The target is 5-formyltetrahydrofolate cyclo-ligase from Acidobacteriota.

Target sequence: MDTKAEFRAHLKARRDALPAPTREASSTAIGTHLDRLCRDRHYTRIGAFWPFGSEVDLRPAIAAHPAWLWFFPRVASTHPPRLAWGTEPLEKGQWGLMEPALAQHFLPPVQVLLVPGLAFDEEGYRIGYGRGFYDALLAKLPEDVLTVGLGFETQMHLPVPVEPHDWPVQALLSERGLRFLRPEA

Starting minibinder: SQAEEDSEFVDLIIFMMRASLKLGHPKALSKVERGLKILEGYPVSPKQKEQIEEIKAELKEKLAQ

Structure prediction before any mutation:
């Protein structure tokens, strides 16, 4: 068993245990912080994700900005791990995840990439869902894309075990706000 | 209950620290130090205290290498 598999089950259970009204209020606050970031930086092209299970729910924020370009992942390959990217409309895909019906094999030129996960540390390392999709993507991103780990505060500041191929995000966003983890280049 | 939630959290942190000790490289060992700092704010059972002392001893040994 991979060393992180048992952690993922515990971390997912911990997120699931947050009361639904708490998750809803926190998702609204996260959406407000995201709106402020994007307006302040004039970002209009965003790599995002559609919520699954107890993940942060950005659907209201997405719906509030129909003039912005929101890109969502679709699994393109599992070996090697690769994501394709597209816009709405979405359809139910693998494991019941909502995925864009039409997708490109590359991430469009987004200004910010929102990265899901089960836990994040203070350096931006995360425990993801175990498939390596975002680590592969993060390793290849242009330097000018802002990478933001997105989650509830209870998922933040955990002592994530770090492996040599893990790639950190540049900022964290929770209901408590946005935190840059390194000086901007 | 709060006591049960705290105990499950402490067990999670202990588990993560042991994984970092197994990895053994300097960045992973820094996560053990972070985990130990986090646990200073939580009540621990006698069993958990024993686990934490074992982790501290192993960390000290690995850092001395």
């Amino acid at each position: 068993m991979d060393t992180k598999a048992e952690f993922r089950a515990h971390l997912k259970a911990r997120r699931d245990a947050l009361p639904a009204p708490t998750r809803e209020a926190s998702s609204t606050a996260i959406g407000t912080h995201l709106d402020r970031l994007c307006r302040d930086r004039h970002y209009t092209r965003i790599g995002a994700f559609w919520p699954f299970g107890s993940e942060v729910d950005l659907r209201p924020a997405i719906a509030a900005h129909p003039a912005w370009l929101w890109f969502f992942p679709r699994v393109a390959s599992t070996h090697p791990p690769r994501l394709a990217w597209g816009t709405e409309p979405l359809e139910k895909g693998q494991w019941g995840l909502m995925e864009p019906a039409l997708a490109q094999h590359f991430l469009p030129p987004v200004q910010v990439l929102l990265v899901p996960g089960l836990a994040f540390d203070e350096e931006g390392y995360r425990i993801g869902y175990g498939r390596g999709f975002y680590d592969a993507l993060l390793a290849k991103l242009p330097e000018d894309v802002l990478t933001v780990g997105l989650g509830f505060e209870t998922q933040m500041h955990l002592p994530v075990p770090v492996e040599p191929h893990d790639w950190p995000v540049q900022a964290l966003l929770s209901e408590r706000g946005l935190r840059f983890l390194r000086p901007e280049a | 209950s709060q006591a049960e939630e705290d105990s499950e959290f402490v067990d999670l942190i202990i588990f993560m620290m042991r994984a970092s000790l197994k990895l053994g490289h300097p960045k992973a060992l820094s996560k053990v130090e972070r985990g130990l700092k986090i646990l200073e704010g939580y009540p621990v059972s006698p069993k958990q205290k024993e686990q934490i002392e074992e982790i501290k001893a192993e960390l000290k040994e690995k850092l001395a290498q």

All structures and outcomes here are computed, not measured.

## Round 1: K27Y

Binder K27, in helix 2, forms a salt bridge with target E123 and touches V162. Is K27Y a gain or a loss for binding?

Prediction: Seemingly a large loss. The variant cannot be placed reliably on the target, perhaps because tyrosine removes the charge and adds a rigid ring.

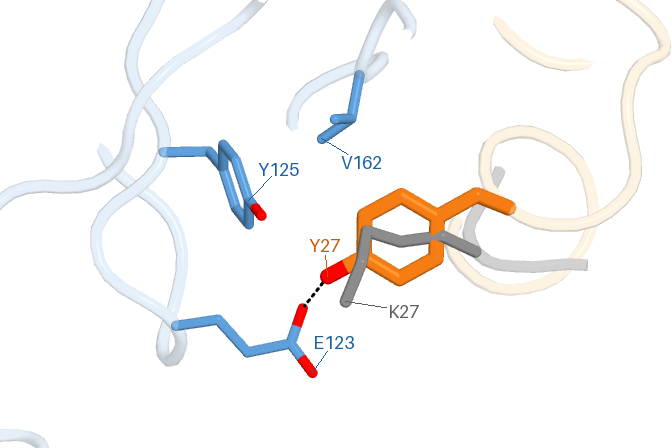
K27Y beside target E123, Y125 and V162, with the old side chain gray, the new one orange and target residues blue. Each close-up shows one of several predicted models, with close polar atoms joined by dashes; the text counts only contacts that most of the models share.

## Round 2: M16V

Binder M16, in helix 1, lies along the target loop from L158 to P161. Which binds more strongly, M16V or the incumbent, our best design so far?

Prediction: The incumbent, by far. No convincing complex emerges; valine is probably too short to fill methionine's place.

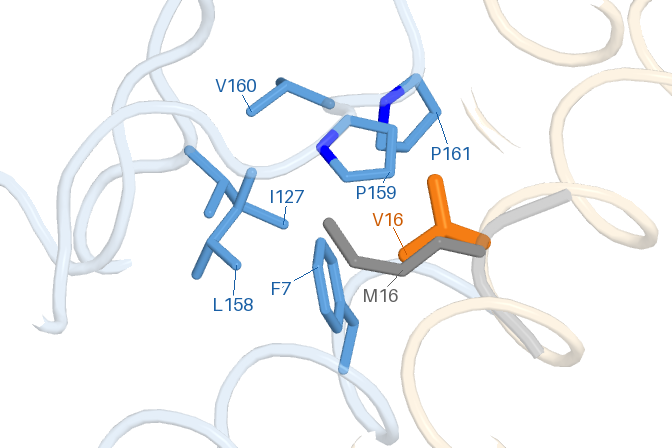
M16V with target F7, I127 and L158 to P161.

## Round 3: I13R

Binder I13, in helix 1, rests on target P159. Does I13R make this a weaker binder?

Prediction: Yes, much weaker. The binding arrangement becomes uncertain, likely because a charged side chain is a poor partner for proline's nonpolar ring.

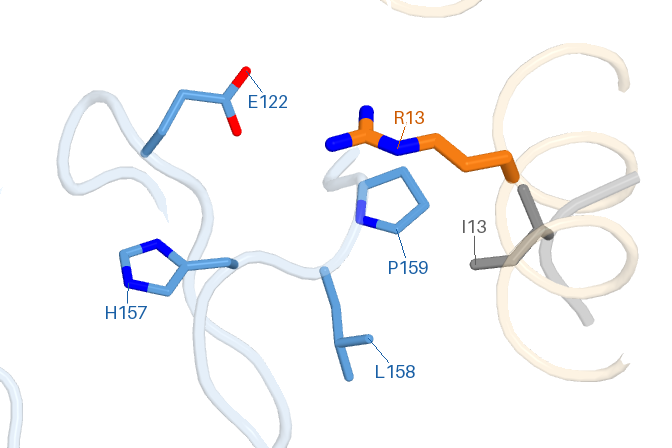
I13R near target E122, H157, L158 and P159.

## Round 4: L23W

Binder L23, late in helix 1, meets target P161 and E163. How does L23W stack up against the incumbent?

Prediction: Far behind it. The model finds no dependable fit, suggesting that tryptophan is too bulky here.

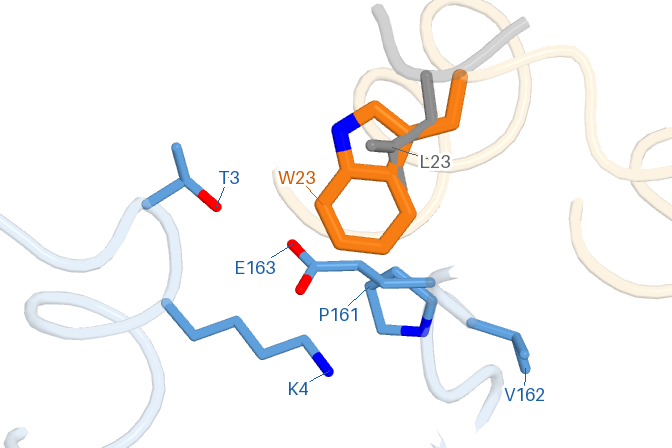
L23W with target T3, K4 and P161 to E163.

## Round 5: E50K

Binder E50, in helix 3, has no consistent contact with the target. Is the charge reversal E50K harmful or helpful to the complex?

Prediction: Neither; roughly neutral. Lysine finds no steady partner either, and the starting design remains the incumbent.

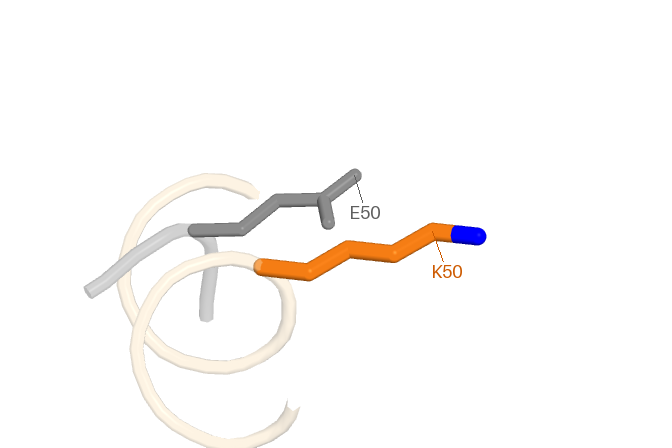
E50K, with no target residue near enough to draw.

## Round 6: R34I

Binder R34, in helix 2, lies against target E122 and forms a salt bridge with it. Would R34I make the binder better?

Prediction: Probably not; it looks far worse. Isoleucine cannot pair with a carboxylate, which may explain why the variant has no clear placement.

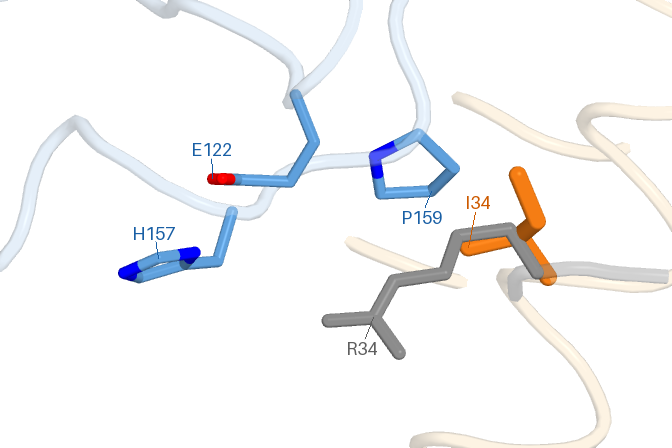
R34I near target E122, H157 and P159.

## Round 7: H25N

Binder H25, in the loop between helices 1 and 2, hydrogen-bonds to the backbone of target V162. Would you call H25N a gain or a loss?

Prediction: Seemingly a gain, and H25N is carried forward. Asparagine keeps the hydrogen bond, while binder L23 picks up target T3. The smaller amide may let this end of the binder settle more comfortably.

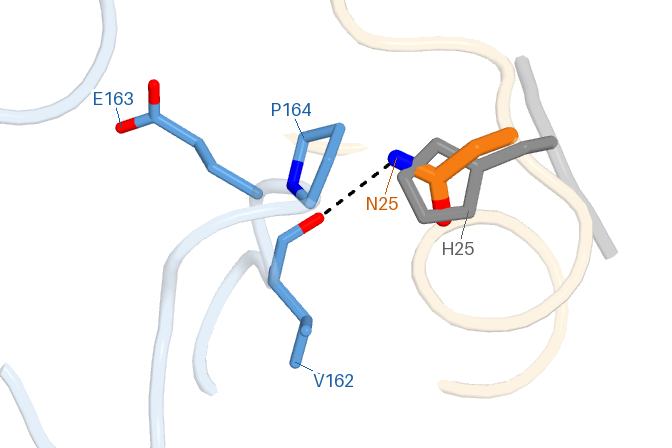
H25N beside target V162, E163 and P164.

## Round 8: N25Y and K27L

Binder N25 bonds to the target backbone at V162, while binder K27 pairs with target E123 and touches Y125 and V162. Rank N25Y plus K27L against the incumbent: which binds more strongly?

Prediction: The incumbent does. Tyrosine meets target E163 and P164, and leucine keeps Y125 and V162, but the hydrogen bond and salt bridge disappear, as does binder L23's contact with target T3. Packing seems a poor trade for these polar links, though neither substitution can be blamed alone.

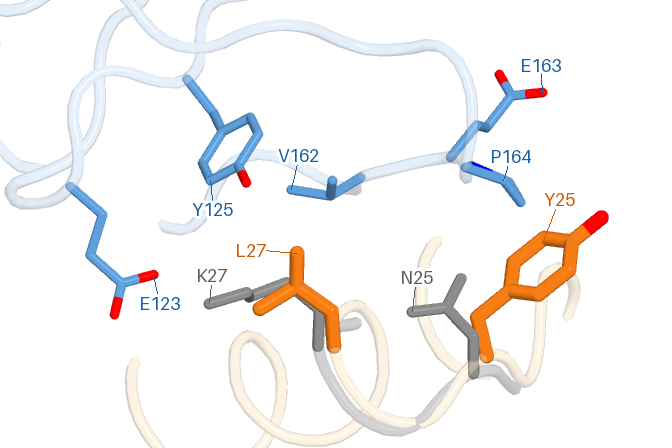
N25Y and K27L with target E123, Y125 and V162 to P164.

## Round 9: L12V and K31L

Binder L12, in helix 1, touches target L11. Binder K31, in helix 2, forms salt bridges with target D121 and E123 and lies across P159, V160 and V162. Does L12V with K31L weaken binding?

Prediction: Yes, greatly. No trustworthy complex results. Losing the salt bridges is a plausible cause, but the shorter valine may also contribute.

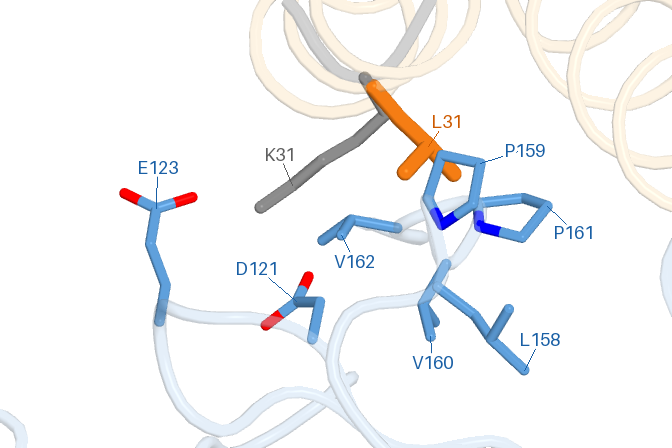
K31L, laid onto the earlier design's pose, with target D121, E123 and L158 to V162.

## Round 10: F15L and L23I

In helix 1, binder F15 contacts target F7 and H10, and binder L23 contacts target T3, P161 and E163. How does F15L plus L23I compare with the incumbent?

Prediction: Far ahead of it, and both substitutions are kept. Binder L15 retains target F7 and H10 and adds E6, while binder I23 exchanges target T3 for V162. These aliphatic shapes may fit the target's helix and loop better, but their separate contributions are unknown.

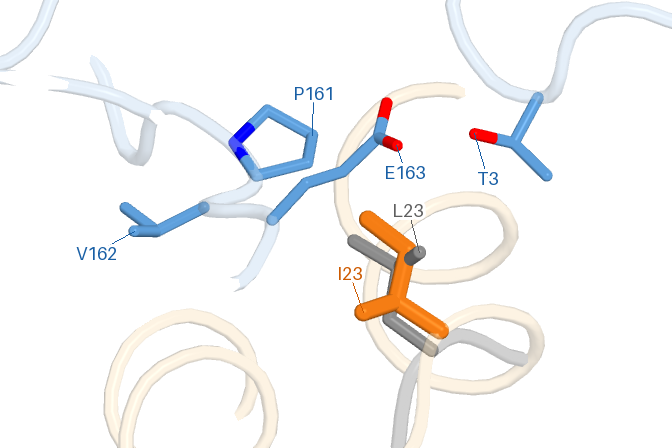
L23I with target T3, P161, V162 and E163.

## Round 11: M16L

Binder M16 now touches target F7 as well as L158 to P161. Is M16L harmful or helpful to the complex?

Prediction: Helpful, so it joins the incumbent. Leucine keeps target F7, P159 and P161 but gives up L158 and V160, and binder L12 gains target H10. Longer than valine and less flexible than methionine, leucine may fill this space at less conformational cost.

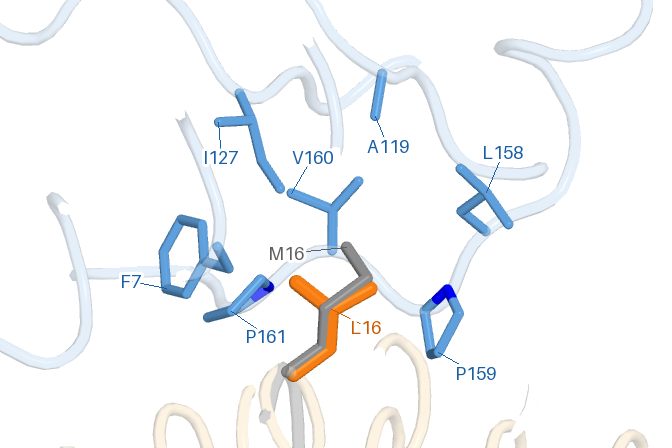
M16L among target F7, A119, I127 and L158 to P161.

## Round 12: L12K

Binder L12 sits against F7, H10 and L11 on the target helix. Would L12K improve the binder?

Prediction: Probably not; it looks much worse. The binder has no well-defined position, presumably because burying a charge against this largely nonpolar patch is costly.

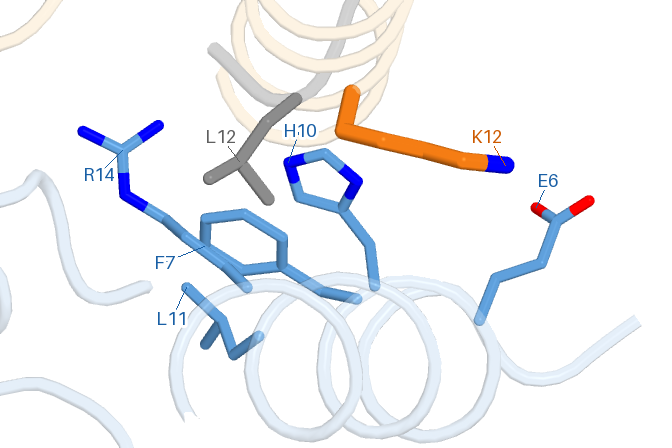
L12K facing target E6, F7, H10, L11 and R14.

## Round 13: E8N

Binder E8, in helix 1, only grazes target H10. In your view, is E8N a gain or a loss?

Prediction: Seemingly neither; a wash. Asparagine also just brushes that histidine, probably too lightly to matter, and is not kept.

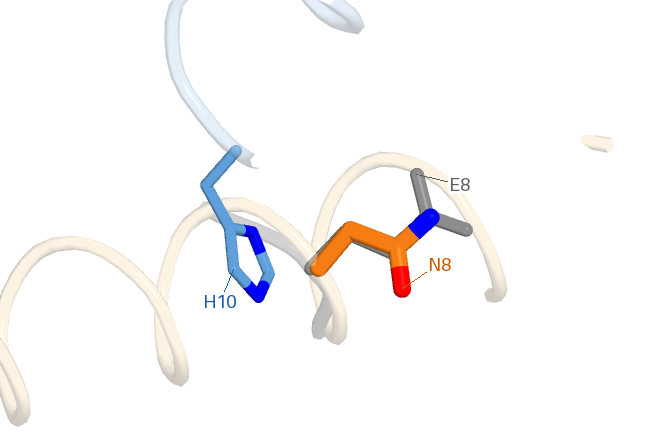
E8N near target H10.

## Round 14: K31W

Binder K31 still pairs with target D121 and E123 and rests on P159, V160 and V162. Which binds more strongly, K31W or the incumbent?

Prediction: The incumbent, by a wide margin. No reliable arrangement is found. Lysine likely suits this site because its slender chain follows the loop and delivers a charge to both acids, which neither tryptophan nor leucine can do.

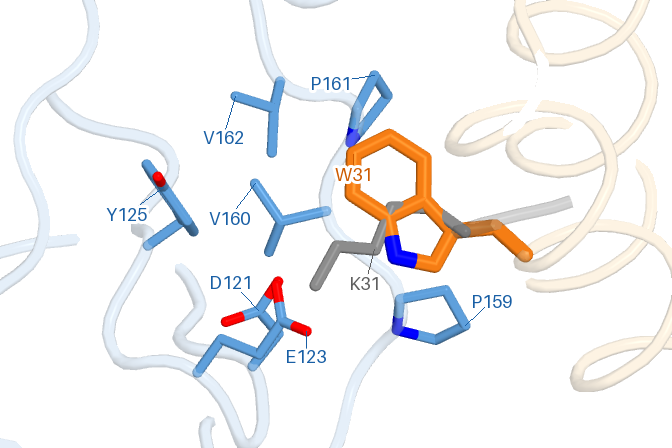
K31W with target D121, E123, Y125 and P159 to V162.

## Round 15: L16W and S20I

Binder L16 nestles against target F7, P159 and P161. One helical turn along, binder S20 scarcely reaches target V160 and P161. Does L16W with S20I make a weaker binder?

Prediction: Yes, far weaker. The complex cannot be modelled with confidence. Both side chains grow, so crowding by either or both is plausible.

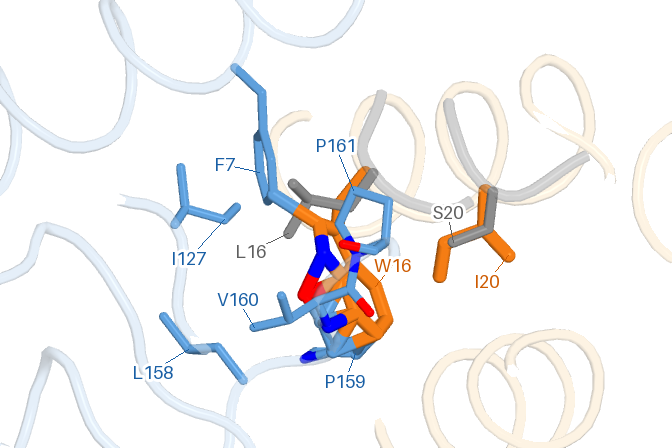
L16W and S20I with target F7, I127 and L158 to P161.

## Round 16: I13E

Binder I13 continues to cover target P159. Where does I13E stand against the incumbent?

Prediction: Far behind it, with no settled fit. Both charges have now fared badly here, suggesting that the proline needs a nonpolar neighbor.

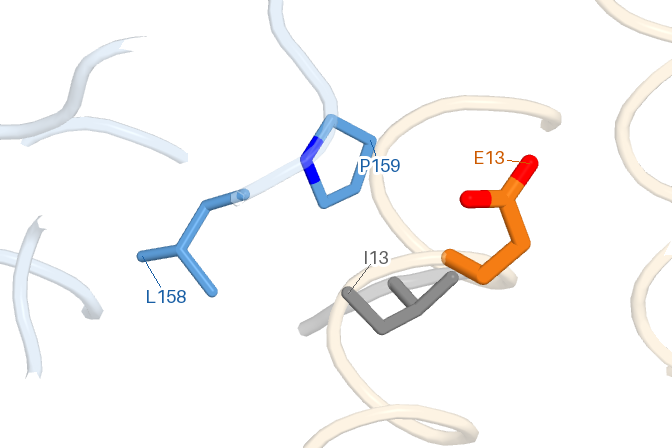
I13E beside target L158 and P159.

## Round 17: L12M

Binder L12 contacts target F7, H10 and L11. Does L12M harm or help the complex?

Prediction: It harms it. Methionine keeps target H10 and L11 and reaches R14 and L158, but loses F7. Leucine's compact fit may be worth more than the extra reach.

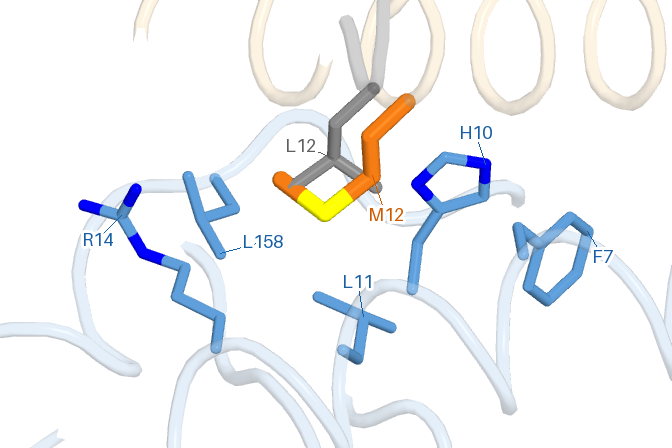
L12M with target F7, H10, L11, R14 and L158.

## What the target wants

The best design carries F15L, M16L, L23I and H25N. It is predicted to bind far better than the start, with a confidently modelled interface.

Final sequence: SQAEEDSEFVDLIILLMRASLKIGNPKALSKVERGLKILEGYPVSPKQKEQIEEIKAELKEKLAQ

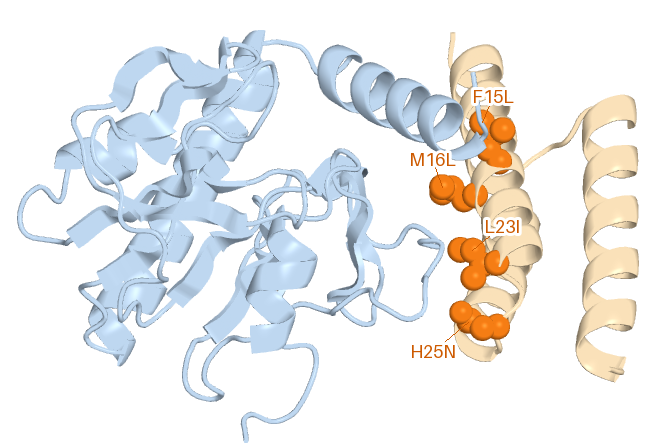
The final complex, with the target pale blue, the binder pale orange and side chains that differ from the start as orange spheres.

The predictions favor a nonpolar face on binder helix 1, set against the target's E6 to R14 helix and L158 to E163 loop. Of the residues tried, they prefer leucine at binder positions 12 and 16, isoleucine at 13, and L15 together with I23. Binder F9, A19 and, from helix 2, I38 also contribute packing but are untested.

Alongside that face, they favor polar links: binder N25 to the backbone of target V162, and positively charged binder K27, K31 and R34 to the target's acidic D121, E122 and E123.

They argue against replacing those basic residues with uncharged ones, putting charge at binder positions 12 or 13, and using methionine at 12, valine at 16 or tryptophan at 23. Every variant that adds a large aromatic ring to this interface is predicted to bind worse, while the substitutions tried at binder positions 8 and 50 make little difference.